Shaping an antibody interface against a FeoA family protein

The target is a FeoA family protein from Desulfovibrionaceae, one of a group of small proteins associated with bacterial ferrous iron uptake. Its site combines strands, two loops and the edge of a helix.

Target sequence: MCSLCSHKPLSDFPSGSTVTIERFCDCAGGQCRCRLCALGLTPGTRVIVDSAGPGGCRIRVRGADLVIGQGMAEKVLASPVQN

Starting antibody Fv: VH: QVQLVQSGAEVQKPGASVKVSCKASGYNVTNLVFNWVRQATGQGLEWMGWMQYLEGETGYAQKFQGRVTLTRNTSISTAYMELTSLRSEDTAVYYCATYNLGSKVAGAGFDYWGQGTLVTVSS VL: DIQLTQSPSSLSASVGDSVTITCRASQGISNYLAWYQQRPGKVPEVLIYAASNRASGVPSRFSGSGSGTDFTLTISSLQPEDVATYYCQKNVGSSATFGQGTRLEIK

Co-folded model of the target and the binder:
């Protein structure tokens, strides 16, 4: 429930979108940030959103496929990549 | 391939609660998202909520917020839907249906459906 | 929340006809739309994923198209076993809303 940020959650992007991670919506405590960092989902990272549906997202980051749950996907805020 | 088997029909009075189970068997159930859908006689499909099996995260349709609770028991690969404060208009067949969050092919379409559980609420 | 409206609510057609069912979303949903068939007395089954991709085992006479807000399911060369109610479903974001259904009968 991080609806106050100007960028939108990773889970809100259409299939096939390439996005840049901008920030994390207020994750309670450092545990959320540690998990996101371990997954490689840090600010400035480009990801491709392969699909998004109820319960989570499948994304590609640095050439690898990753499935992330709804709660985490909602906290990662991103913007479209302009090319 | 996933098979979903639901618990048997229920008859309840208004104000009571019902809990329907959905046991999954098959290949890897880890990335399944369980969805619950109901259908009153002669009516359309009505989505109620989702539960992500691995971590137990849930999301609910606004209409059912506060009355529905989705849970699971990972020891026996079973999902549950509990609906409280039952009314006569809750009389319906309740389905569990799944999609696999890790599937590269299917997207979020519901591939596997349980057989349905009739819940009758009569005064 | 996003609403889906199917059109028509019901239709009657002859074997061999081509029929089209539409689904309109209240907001853009990209291609995150599925179509389901529910034959009388049976559980629903997915026909089409991602607006246009047929599920395994679905006959080629079923095709889907569209993106954004306007989607169609086409059944060419209608067969007697196609008597069913058809539902569209959006499945992007945190919810999985169904359209109200389209009842298909053979005359």

Numbering is sequential along each chain, and antibody residues are marked heavy or light. One target loop, S11 to S15, faces the light chain. The other, P54 and G55, lies against heavy V33, W50 and Y99. Nearby, heavy L101 touches target G56 and V67, and heavy K104 forms a salt bridge with target D65. All structures and outcomes here are computed predictions, untested by experiment. Each variant is built on and compared with the best design so far, called the baseline.

We begin with light Y32G+S95G. The tyrosine, in CDR-L1, rests on target P14 and A52 and hydrogen-bonds to the S15 backbone, while the serine grazes target P54. Predicted affinity is about the same, so the baseline stays. Light G32 has no steady contact, but the heavy G107 backbone now bonds to target S15 and S51, which may compensate.

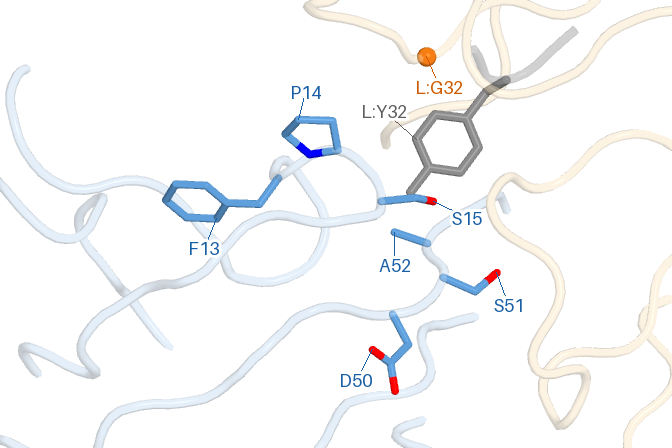
Light Y32G near target P14, S15 and A52, with the old side chain gray, the new residue orange and the target blue. Throughout, dashed lines are the polar contacts of just the one model drawn; only those that persist from model to model count as bonds in the text.

In light S30H+V92H, the serine only brushes target P14 and the valine has no steady contact. This variant ranks higher and becomes the baseline. Light H30 packs against target P14 and hydrogen-bonds to both the side chain and backbone of D12, while light H92 only skims the surface. A polar ring plausibly suits a proline near an aspartate, although the two mutations arrive together and share the credit.

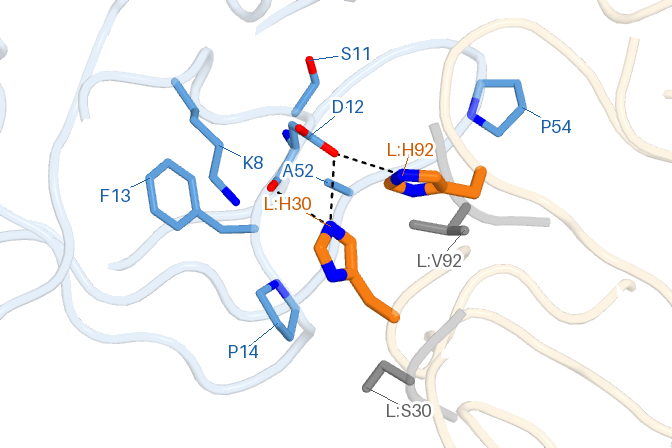
Light S30H+V92H with target D12, P14, A52 and P54.

Light N31D+N91D makes two amides acidic. The first lies against target P14 and S15 and bonds to the S15 backbone, and the second touches target P54. Predicted affinity falls. Light D31 loses its contacts and light D91 is barely engaged. Aspartate lacks the amide's hydrogen-bond donor and is costly to bury, which could matter at either position.

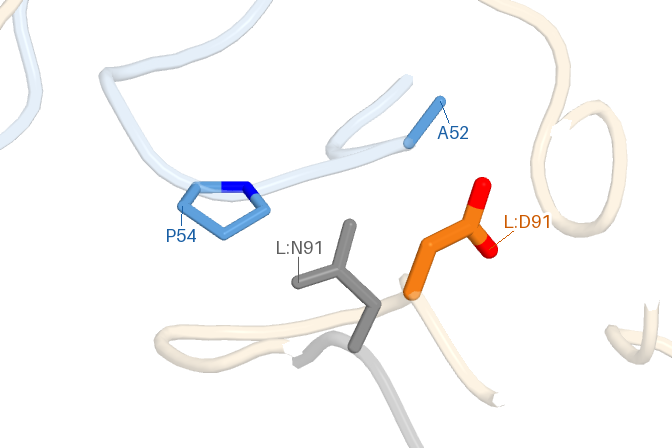
Light N91D beside target A52 and P54.

Light H30D replaces the histidine that holds target D12 and P14. The variant ranks lower. The aspartate still meets target P14, but both hydrogen bonds to D12 disappear, and the two acids probably repel each other.

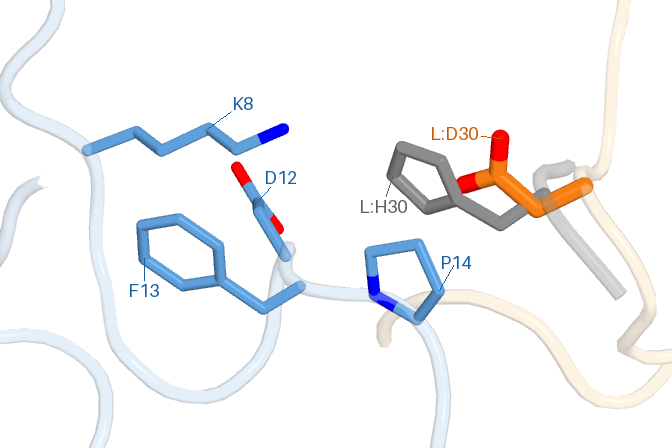
Light H30D with target K8, D12, F13 and P14.

Heavy L101H + light N91E changes the CDR-H3 leucine on target G56 and V67 and the CDR-L3 asparagine on target P54. Predicted affinity is far lower. The antibody can no longer be placed reliably on the target, so there are no new contacts to read. A polar ring against valine or a charge against proline could each be unfavorable.

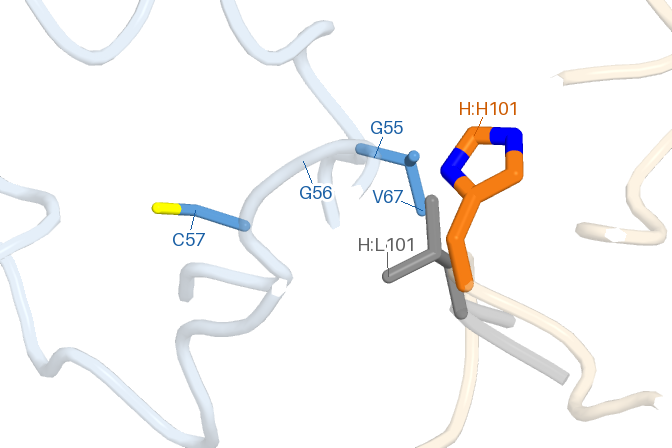
Heavy L101H laid onto the baseline's pose, near target G56 and V67.

Light H30G takes away the side chain that meets target D12 and P14. Predicted affinity is lower. Glycine hardly reaches the proline and makes neither hydrogen bond. Since no acid is introduced, this suggests that the histidine makes a positive contribution of its own.

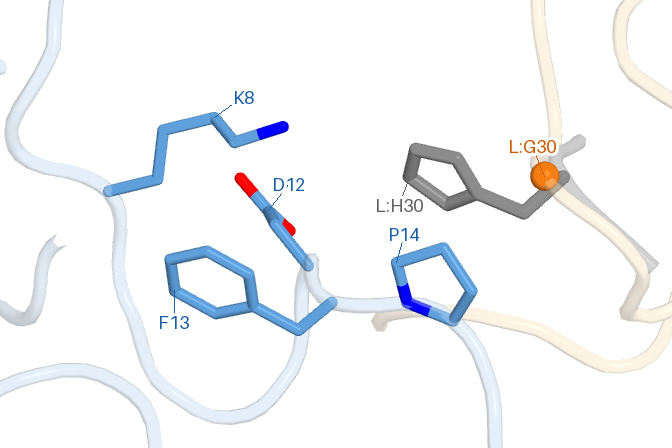
Light H30G facing target D12, F13 and P14.

Heavy A106G trims a CDR-H3 alanine that only grazes target S51. The ranking is essentially unchanged, and the alanine stays. Glycine makes no lasting contact, and the methyl group was probably contributing little.

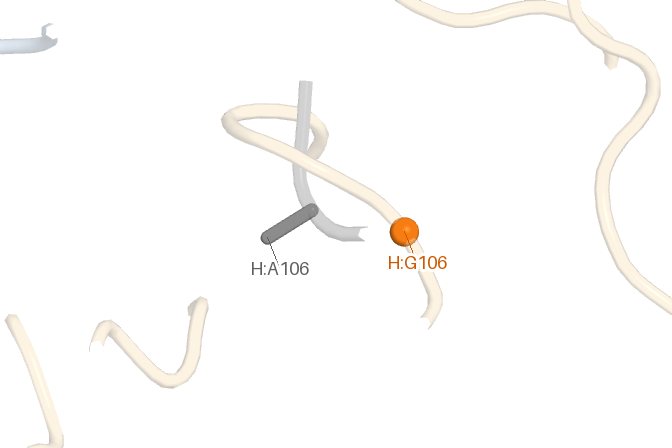
Heavy A106G, with no target residue close enough to draw.

Heavy Y99D exchanges a tyrosine that hydrogen-bonds to the backbone of target P54. Predicted affinity holds about level, and the baseline is kept. The aspartate does not engage the target, but heavy V33 gains contact with target G55 and heavy A106 with target D50. Either such shifts offset the loss, or the bond is worth little here.

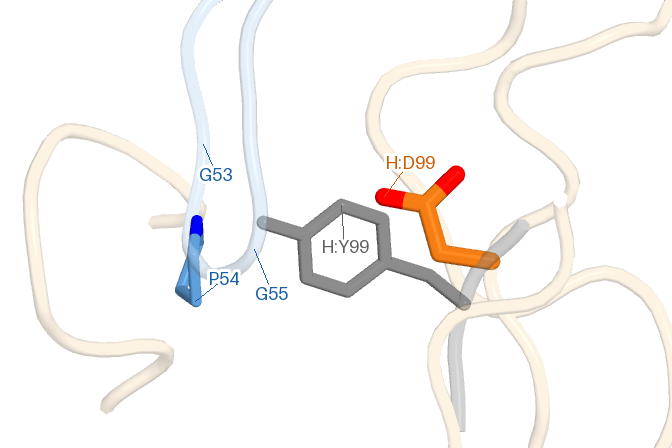
Heavy Y99D next to target G53, P54 and G55.

Heavy Y99L + light G93V changes that same tyrosine along with a CDR-L3 glycine whose backbone bonds to target Q70. The variant ranks about level with the baseline and is not carried forward. Heavy L99 touches target G53 but has no bond to P54. Light V93 nestles among target S11, A52, G53 and Q70, and forms backbone-to-backbone bonds with A52 and G55. These added contacts do not explain the flat result, unless the two mutations offset each other.

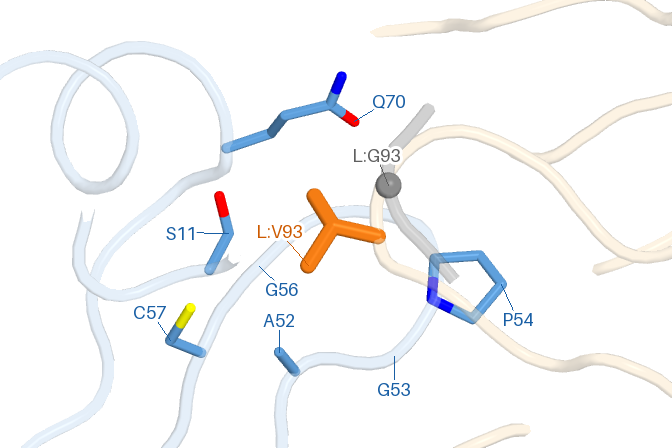
Light G93V among target S11, A52, G53 and Q70.

Light N31S shortens the asparagine that lies on target P14 and S15 and bonds to the S15 backbone. There is little change in predicted affinity, so the asparagine remains. Serine keeps none of these contacts, which suggests that they are dispensable. The earlier fall with light N31D+N91D may therefore owe more to added charge or to light position 91.

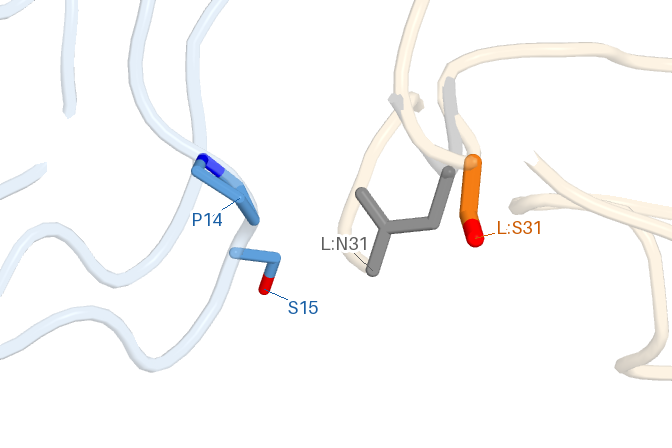
Light N31S beside target P14 and S15.

In heavy A106I + light G93V, the alanine just reaches target S51 and the glycine backbone bonds to target Q70. Predicted affinity rises, and both mutations join the two light-chain histidines in the baseline. Heavy I106 lies against target S15, G16 and D50, and neighboring heavy G107 gains a backbone-to-backbone bond with target D50. Light V93 contacts target S11, A52, G53, G56 and Q70 and bonds to the A52 backbone. Larger aliphatic groups probably fill space left by the target's small residues. The valine brought no net gain alongside heavy Y99L, and the isoleucine is not tested alone, so the credit belongs to the pair.

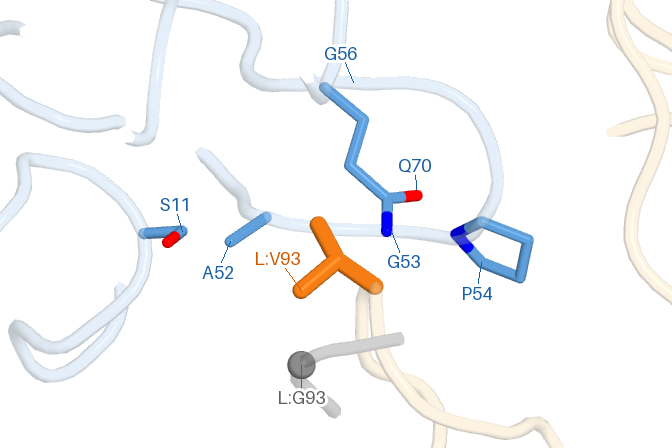
Light G93V with target S11, A52, G53, G56 and Q70.

Next comes heavy G107T + light N31K. The glycine backbone bonds to target D50 and R58, while the asparagine sits on target P14 and S15. This variant ranks far lower. Neither new residue holds a steady contact, and heavy I106 loses touch with target G16. Threonine may disfavor a loop shape that glycine allows. Since serine was tolerated at light position 31, any harm from lysine would more likely come from its length or charge than from the missing amide.

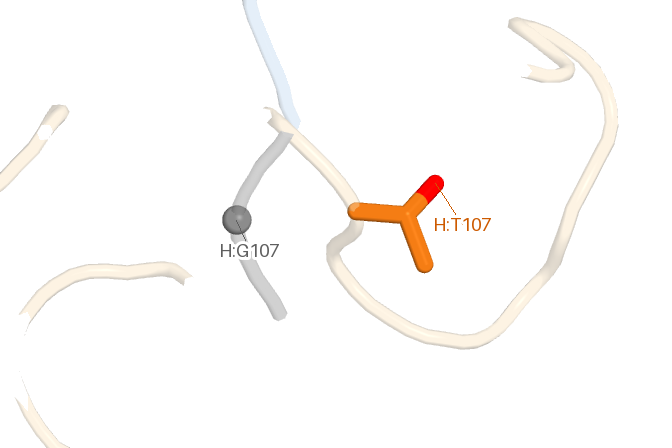
Heavy G107T with the old binder laid onto the new pose and no target residue near enough to draw.

Heavy S103T + light V93I adds one carbon at each position. The serine backbone bonds to target R58, and the valine sits among target S11, A52, G53, G56 and Q70. Predicted affinity falls sharply. Heavy T103 retains its bond, while light I93 leaves target A52 and G53 and bonds to the G55 backbone instead. The salt bridge from heavy K104 to target D65 is lost, as is the bond from heavy G107 to target D50. Extra bulk at either position could be displacing the loops.

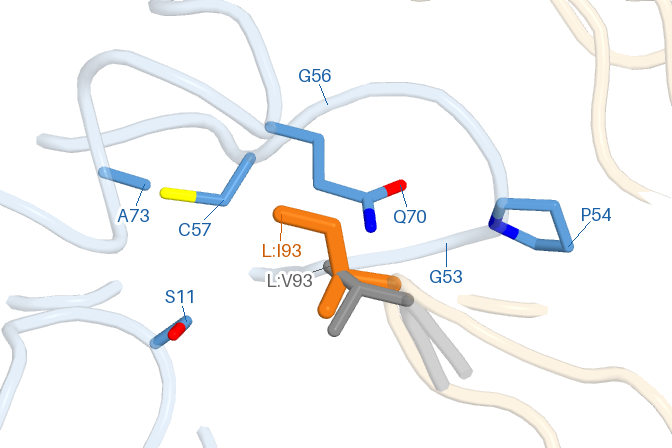
Light V93I near target S11, G53, G56 and Q70.

Heavy Y99F + light A96F places two phenylalanines near one target loop. The tyrosine covers target G53 and P54 and bonds to the P54 backbone, and the alanine lightly touches that proline. The variant ranks much lower, and no trustworthy arrangement of the complex emerges. Aspartate and leucine were tolerated at heavy position 99 on an earlier baseline, so crowding by light F96 is the likelier cause, though it is not isolated.

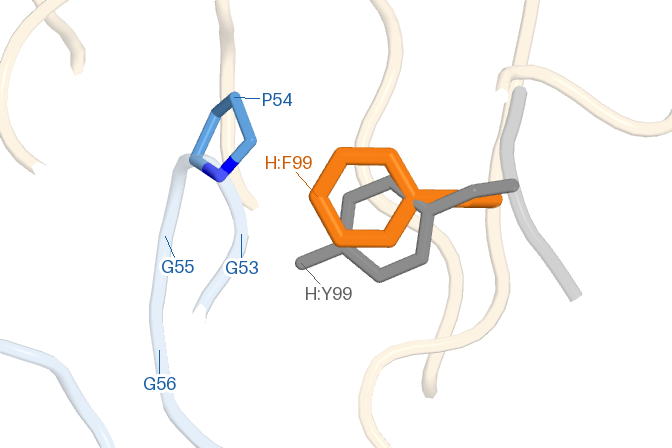
Heavy Y99F laid onto the baseline's pose, with target G53, P54, G55 and G56.

Heavy S103T now appears alone, at the serine whose backbone bonds to target R58. Predicted affinity is far lower. That bond survives, but the salt bridge between heavy K104 and target D65 again disappears, and light V93 loses its packing against target A52. Threonine's branch close to the backbone may reshape CDR-H3 and pull the adjacent lysine away. This mutation is sufficient for a large loss, which leaves the effect of light V93I unknown.

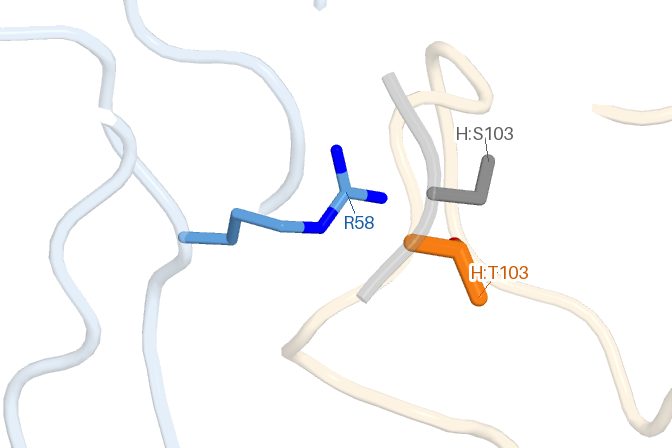
Heavy S103T beside target R58.

Light Y32H replaces a tyrosine that now rests on target F13 and P14 and bonds to the backbones of S11 and F13. The variant ranks higher and becomes the baseline. Histidine keeps only the bond to target F13, so its own contacts do not explain the gain. Elsewhere, heavy N35 meets target P54, heavy L101 regains target G56, and heavy Y99 bonds to target S51 while releasing the P54 backbone. The smaller ring may let the heavy chain settle more favorably.

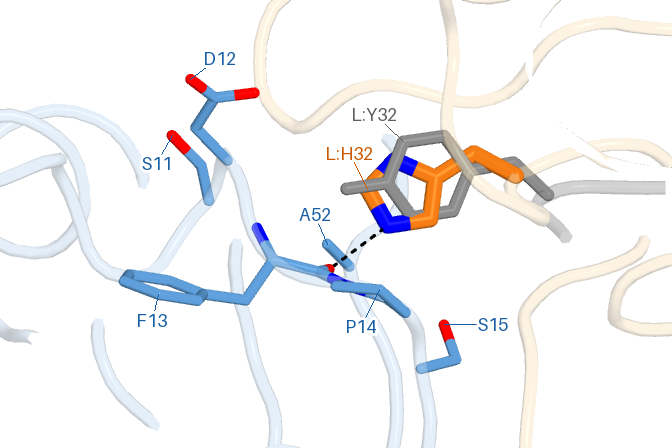
Light Y32H along target S11, F13, P14 and S15.

Heavy L101S + light N31L makes one position polar and the other nonpolar. The leucine contacts target G56, C57 and V67 and bonds through its backbone to R58, while the asparagine meets target P14 and S15. Predicted affinity falls steeply, and the modelled complex is too uncertain to assign contacts. Both variants with a polar residue at heavy position 101 behave this way, which suggests a need for hydrophobic packing there, although each carries a second mutation.

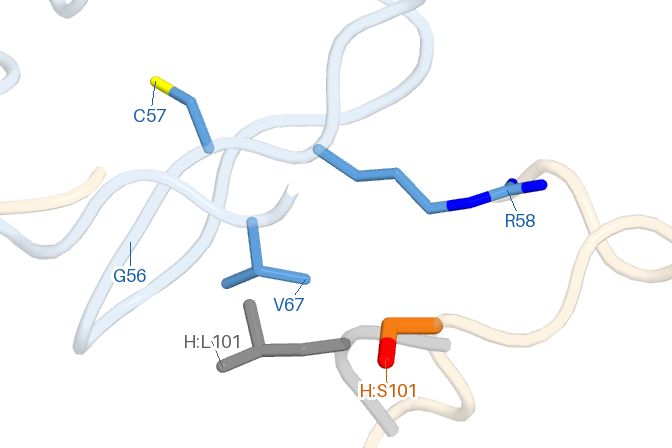
Heavy L101S with target G56, C57, R58 and V67.

The best design carries heavy A106I and light S30H+Y32H+V92H+G93V. It ranks far higher than the starting antibody, and its interface is predicted with moderate confidence.

Final antibody Fv: VH: QVQLVQSGAEVQKPGASVKVSCKASGYNVTNLVFNWVRQATGQGLEWMGWMQYLEGETGYAQKFQGRVTLTRNTSISTAYMELTSLRSEDTAVYYCATYNLGSKVIGAGFDYWGQGTLVTVSS VL: DIQLTQSPSSLSASVGDSVTITCRASQGIHNHLAWYQQRPGKVPEVLIYAASNRASGVPSRFSGSGSGTDFTLTISSLQPEDVATYYCQKNHVSSATFGQGTRLEIK

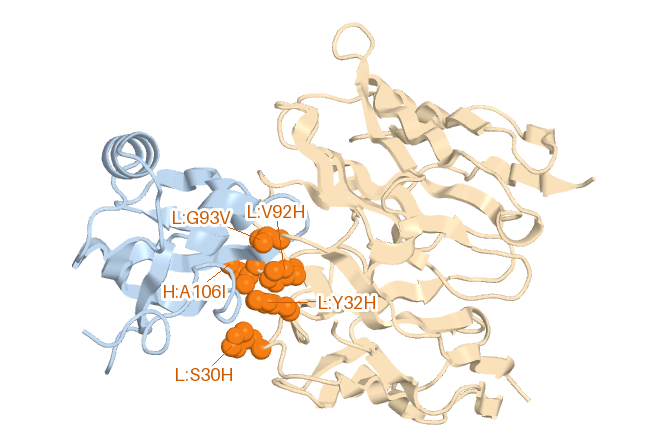
The final complex, with the target pale blue, the antibody pale orange and the side chains that differ from the start as orange spheres.

The predictions favor an antibody that meets the target's S11 to S15 loop with polar rings and its small central residues with snug aliphatic groups. Histidine suits light position 30, where it can bond to target D12 and lie on P14, and light position 32, where it bonds to the target F13 backbone. Light V93 and heavy I106 are favored together, the valine between target A52 and Q70 and the isoleucine between target S15 and D50. Heavy N35, W50, Y99 and F110 surround target P54 with mostly aromatic side chains, though the tyrosine appears replaceable. In CDR-H3, the predictions favor keeping a hydrophobic heavy L101 on target V67, a positive heavy K104 opposite target D65, and small residues at heavy S103 and G107, whose backbones bond to target R58 and D50 respectively.

The clearest things to avoid are an acid or glycine at light position 30 and threonine at heavy position 103. Paired mutations also argue, less firmly, against acids at light positions 31 and 91, polar residues at heavy position 101, and added bulk at heavy position 107 or light position 96.